The surface covered by the binder is built from a short helix, the edge of a small sheet and the loops beside them, and it mixes charged side chains with nonpolar ones. It belongs to a glutathione S-transferase from Actinomycetes, and the binder is a helical miniprotein of 79 residues.

Target sequence: MEHDILVHLCGTRDWAAAQAAGALRPESLDSAGFVHLSTPQQVHLPANRLYRGRTDLVLLQVDPAKVASPVRWEPGVPGDPEAMLFPHLYGPLPVDAVIGVTAYRPGPDGAFGPAD

Starting binder: HLSSEEREEIRERAVRILKELKKVLYKERNAVRAMFEALEAAGRMSPELEAIAEEYEKEFWARIYILDRLEDYFINYFQ

On the target, helical D30, S31 and A32 lead into a loop bearing G33 and F34. Strands supply R72, E74, P75 and H88, while V77, P78 and Y90 lie in loops.

All structures and outcomes here are computed, and none has been checked by experiment. Each mutant is made from, and compared with, the best design so far, called the reference. Residues belong to the binder unless identified as the target's.

## Mutant 1: W61F+R69D

In helix 2, W61 becomes a smaller aromatic and R69 reverses its charge. Their original contacts are unknown, because the starting binder cannot be placed reliably on the target. The pair ranks worse. Its placement is also uncertain, so contacts offer no explanation.

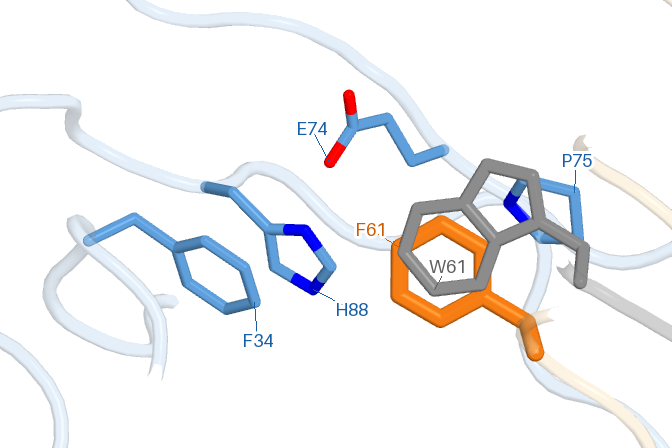
W61F near target F34, E74, P75 and H88, with the old side chain in gray, the new one in orange and target residues in blue. Only one of the repeated predictions is pictured each time, with dashes for its possible hydrogen bonds; only those that persist from model to model count as bonds in the text.

## Mutant 2: W61N+R69Y

The same two positions, still without known partners, receive a small amide and an aromatic ring. Predicted binding is reduced. Again no dependable model of the complex emerges, and the starting binder remains the reference.

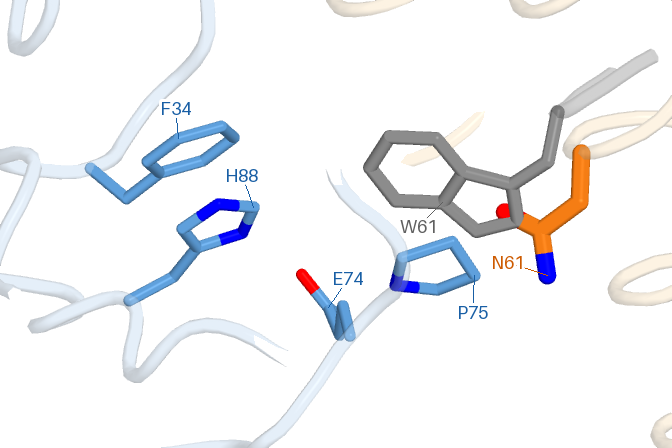
W61N with target F34, E74, P75 and H88.

## Mutant 3: R69Y

R69, whose contacts are unresolved, now changes to tyrosine alone. This mutant outperforms the start in silico and becomes the reference. Y69 rests against target P78, whose nonpolar ring probably suits an uncharged, partly hydrophobic neighbor. Since mutant 2 differs from this one only by W61N, that mutation accounts for its lower rank.

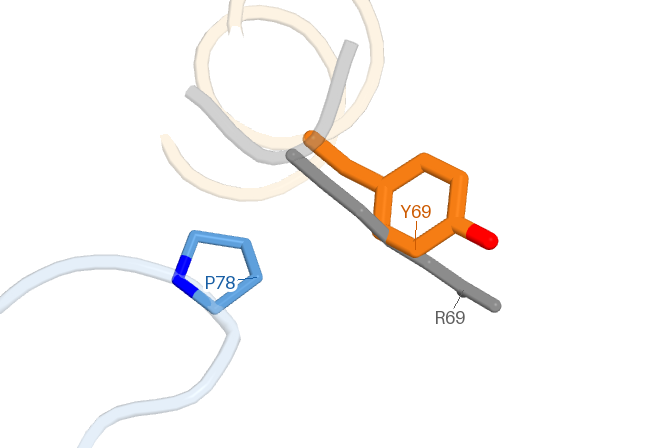
R69Y beside target P78.

## Mutant 4: M35E

M35 in helix 1, which has no lasting contact with the target, becomes glutamate. Predicted binding is greatly improved, and M35E joins R69Y in the reference. E35 makes no lasting contact either, but a salt bridge appears between K23 and target D30. The effect seems indirect, perhaps through a change in how helix 1 settles.

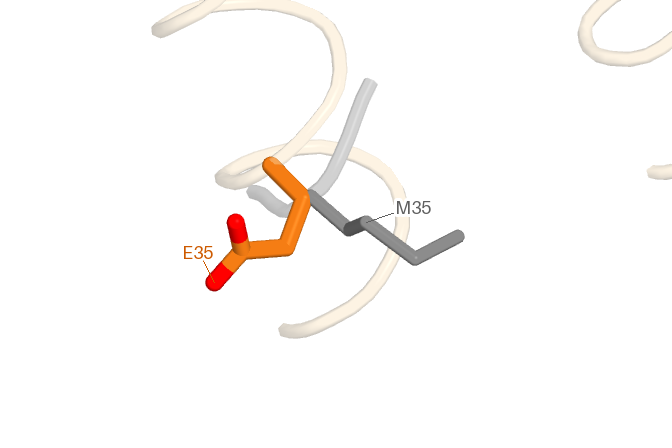
M35E, with no target residue close enough to draw.

## Mutant 5: K23N

Asparagine replaces K23, the helix 1 lysine that pairs with target D30 and lies against target S31. The mutation is predicted to be highly damaging. N23 has no salt bridge and only grazes target S31. Lost charge, lost packing and asparagine's poor fit in helices could each contribute.

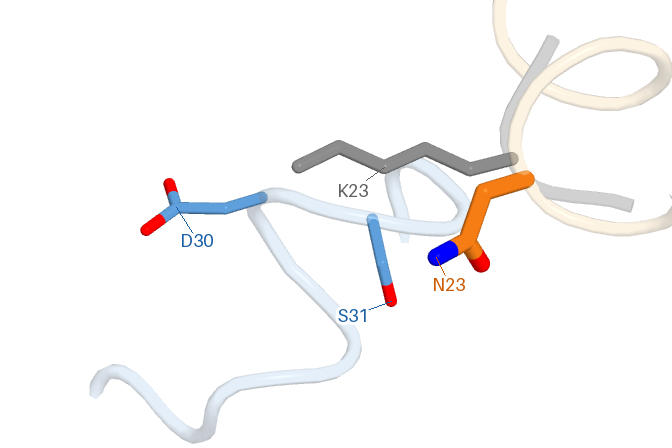
K23N with target D30 and S31.

## Mutant 6: K23T+E37W

K23, the partner of target D30 and S31, becomes threonine, while E37 in the same helix, salt-bridged to target R72, becomes tryptophan. Predicted binding is essentially unchanged, and the reference stays. Both salt bridges disappear, yet T23 still sits against target S31, and W37 brushes target R72. Packing at position 23 may matter more than charge, although W37 could be masking a loss.

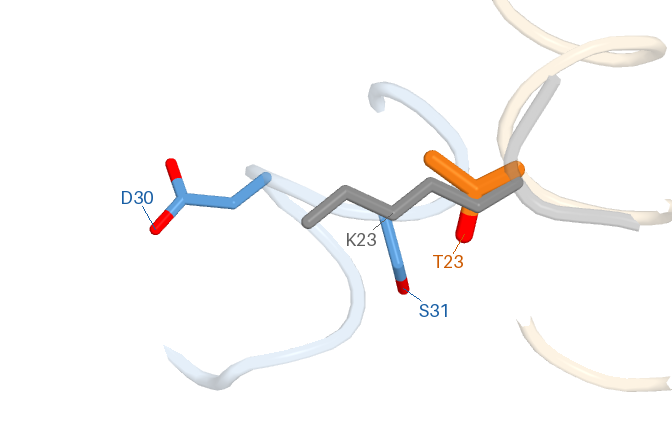
K23T with target D30 and S31.

## Mutant 7: E37D+E50R

E37, paired with target R72, is shortened by one carbon, and E50, a helix 2 residue with no regular target partner, turns positive. The combination ranks better, so both mutations are carried forward. Neither new residue holds a contact with the target. The salt bridge at position 37 appears dispensable, but the contacts explain neither the gain nor which mutation provides it.

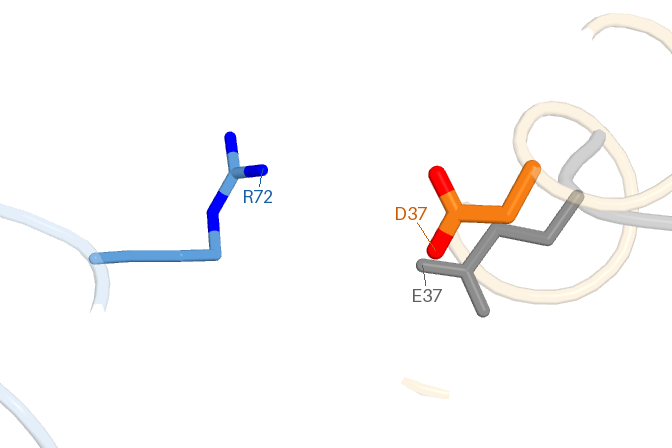
E37D near target R72.

## Mutant 8: Y26M+R33V

Two helix 1 residues become aliphatic: Y26, which covers target A32 and F34, and R33, which leans on target R72 despite their shared positive charge. The mutant ranks far worse and can no longer be positioned with confidence. Removing a broad ring from a nonpolar patch is a plausible cause, though R33V may share the responsibility.

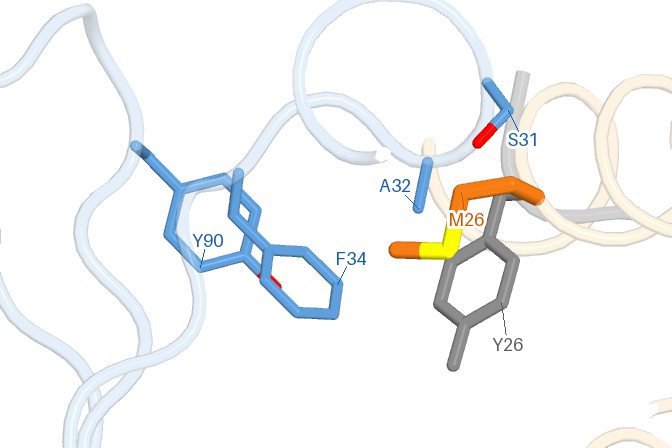
Y26M among target S31, A32, F34 and Y90.

## Mutant 9: K27M+R33L

Hydrophobic side chains replace K27, in glancing contact with target D30, and R33, next to target R72. Together they are predicted to impair binding. Neither keeps a persistent contact, and N30 loses its hydrogen bond to the backbone of target A32. This stretch of helix 1 may have shifted, through either mutation or both.

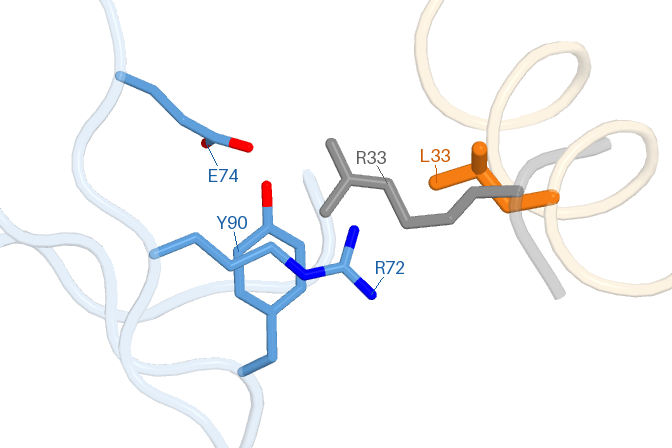
R33L with target R72, E74 and Y90.

## Mutant 10: R33E

Here R33 alone changes, from a positive charge beside target R72 to a negative one. Predicted binding is sharply reduced. E33 does form a salt bridge with target R72, but the bond from N30 to target A32 is lost again. The new pairing may pull the helix out of position, a reminder to judge a contact by its effect on the whole interface.

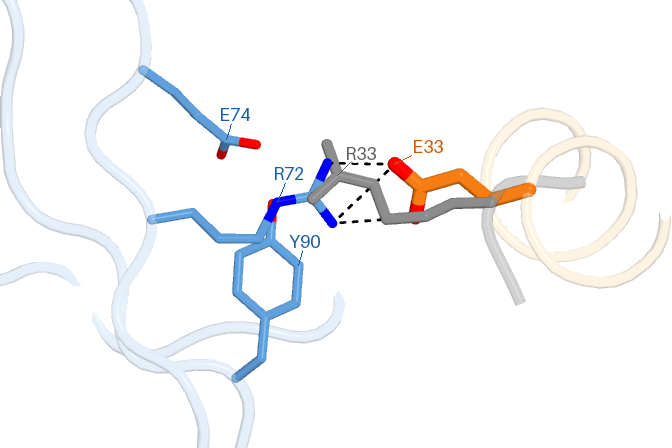
R33E with target R72, E74 and Y90.

## Mutant 11: Y65F+D68K

Y65 and D68 both meet target P78 from helix 2; the first loses its hydroxyl and the second reverses its charge. The mutant underperforms by a wide margin in silico. F65 spreads over target P75, G76, V77 and P78, while K68 touches the last two and hydrogen-bonds to the backbone of target G76. These added contacts do not explain the drop, and neither mutation can be singled out.

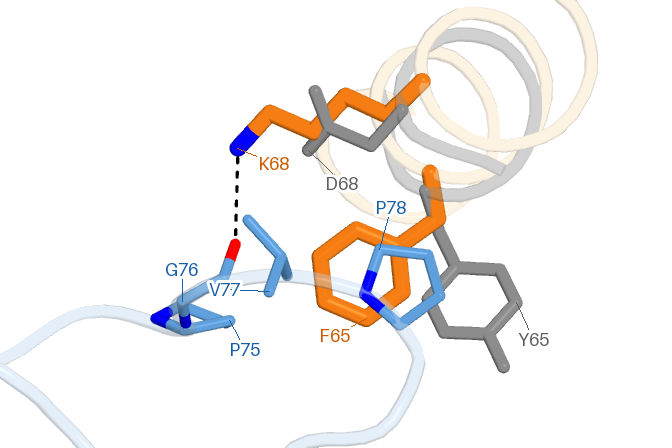
Y65F+D68K along target P75, G76, V77 and P78.

## Mutant 12: R29L+W61F

Leucine replaces R29 of helix 1, which sits near the like charge of target R72, forms a salt bridge with target E74 and hydrogen-bonds to target Y90. Phenylalanine replaces W61, which lies across target E74 and P75. The pair is predicted to impair binding severely. No reliable placement remains, possibly because two supports around target E74 change at once.

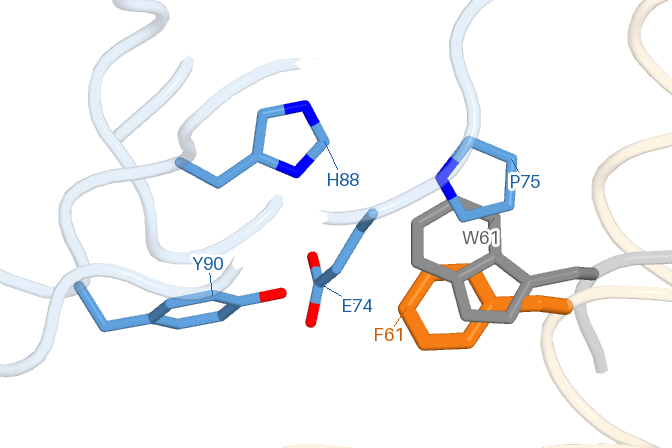
W61F with target E74, P75, H88 and Y90.

## Mutant 13: W61R

The W61 ring, lying over target E74 and P75, gives way to arginine. This single mutation ranks far worse. R61 keeps the contact with target P75 but loses target E74, forming no salt bridge despite the opposite charge. The site probably favors the wide, flat face of tryptophan, consistent with the lower rank of every mutant containing F61 or N61.

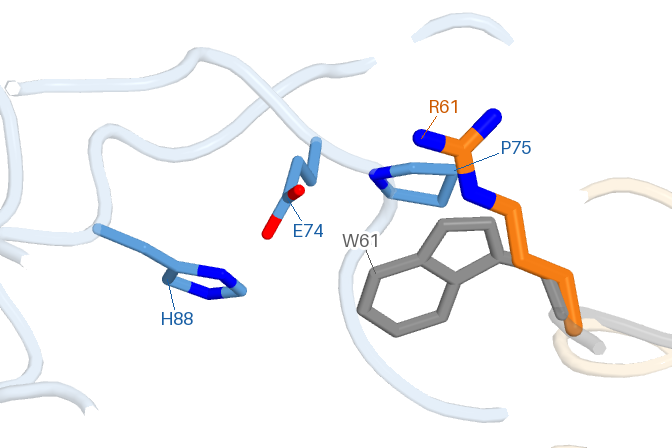
W61R with target E74, P75 and H88.

## Mutant 14: R29M+Y69I

R29, bonded to target E74 and Y90, becomes methionine, and Y69, against target P78, becomes isoleucine. The combination is predicted to be tolerated, and the reference is kept. M29 only skims target Y90, while I69 preserves the proline contact, suggesting that nonpolar bulk is enough there. At position 29, relief from repulsion by target R72 may offset the lost bonds, though the two mutations could also cancel.

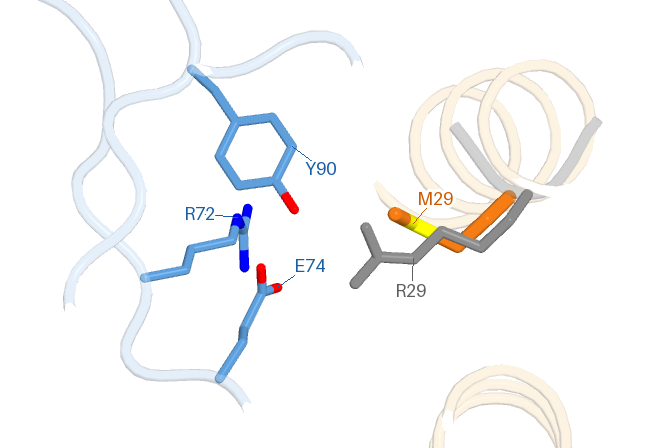
R29M with target R72, E74 and Y90.

## Mutant 15: Y73F

Y73 in helix 2, which does not consistently reach the target, loses its hydroxyl. The mutant ranks about level with the reference and is not adopted. F73 also stays clear of the target, so the hydroxyl likely adds little.

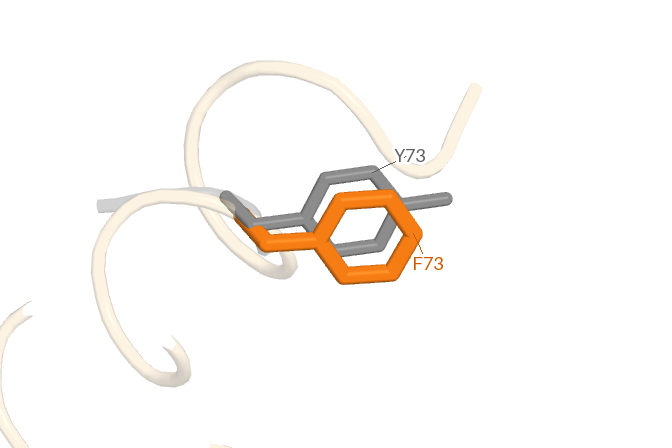
Y73F, with no target residue near enough to show.

## Mutant 16: R33Q

Neutral glutamine takes the place of R33 alongside target R72. Predicted binding is about the same, and R33 stays. Q33 makes only faint contact with target R72, so a positive charge seems unnecessary here. A long polar side chain that is not acidic may suffice.

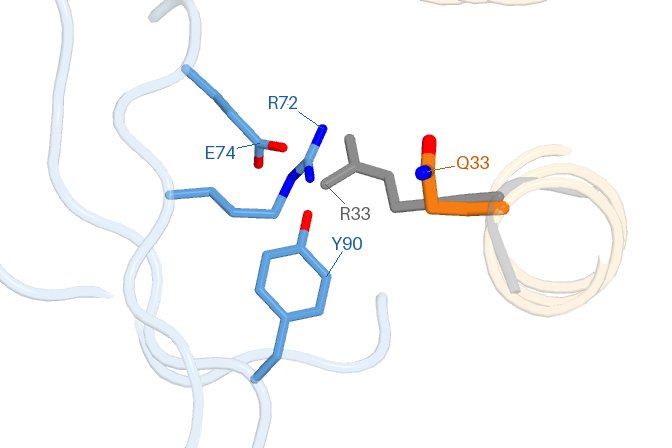
R33Q with target R72, E74 and Y90.

## Mutant 17: N30S

N30, which hydrogen-bonds from helix 1 to the backbone of target A32, shrinks to serine. The change is predicted to be very damaging. S30 has no stable contact, and the salt bridge between K23 and target D30 also goes. Serine is probably too short to make a bond that helps hold the helix in place.

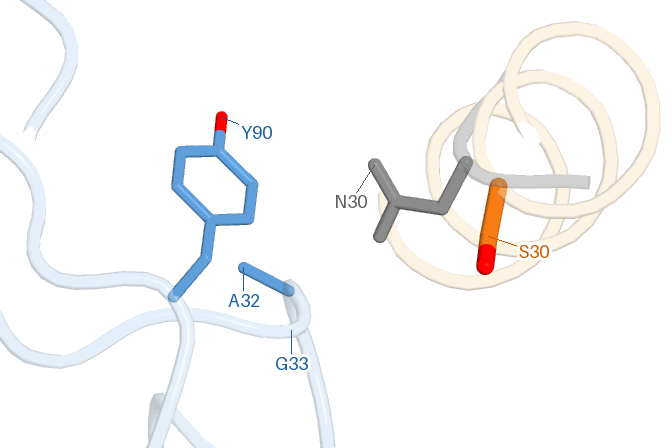
N30S with target A32, G33 and Y90.

## Mutant 18: L2F+A51R

Larger side chains replace L2 in the N-terminal loop and A51 in helix 2, neither of which engages the target. Predicted binding is largely unchanged, and the reference stands. F2 and R51 remain outside the interface, which likely explains the lack of effect.

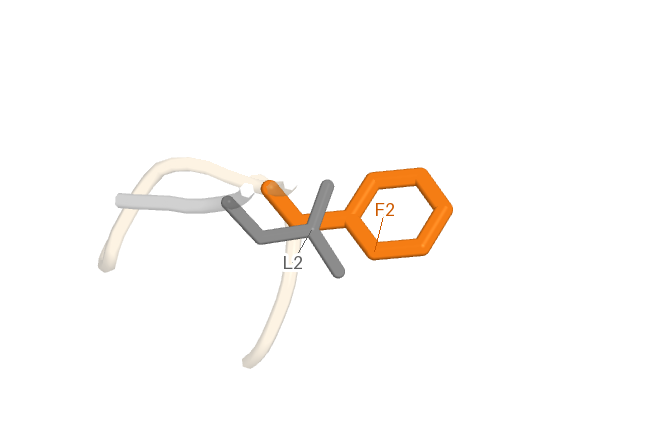
L2F, with no target residue within drawing range.

## What the predictions favor

The best design is mutant 7, which carries M35E+E37D+E50R+R69Y. It ranks far better than the start, and its interface is modelled with confidence.

Final binder: HLSSEEREEIRERAVRILKELKKVLYKERNAVRAEFDALEAAGRMSPELRAIAEEYEKEFWARIYILDYLEDYFINYFQ

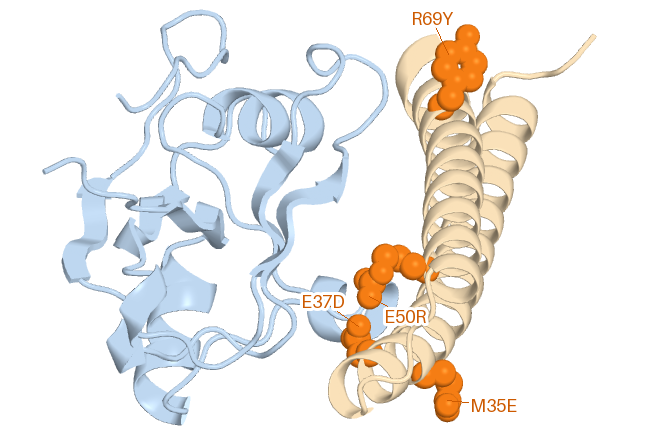
The final complex, with the target in pale blue, the binder in pale orange and the side chains that differ from the start as orange spheres.

On helix 1, the predictions favor asparagine at position 30 to reach the backbone of target A32, and probably an aromatic ring at 26 over target A32 and F34. Position 23 fares best when it lies against target S31, with lysine adding a salt bridge to target D30. Position 33 accepts arginine or glutamine. R29 links to target E74 and Y90, although methionine is tolerated there alongside Y69I.

On helix 2, they favor tryptophan at 61 across target E74 and P75, with Y65, D68 and a tyrosine or possibly isoleucine at 69 gathered around target P78. E57 sits near the like charge of target E74, but no mutant tests it. Away from direct contact, glutamate is strongly preferred to methionine at 35, and D37 with R50 is favored as a pair.

The predictions argue against asparagine at 23, serine at 30, glutamate at 33, replacing W61, and the pairs Y26M+R33V, K27M+R33L and Y65F+D68K. On this surface, keeping the backbone hydrogen bond and the aromatic packing appears to count for more than adding salt bridges or extra contacts.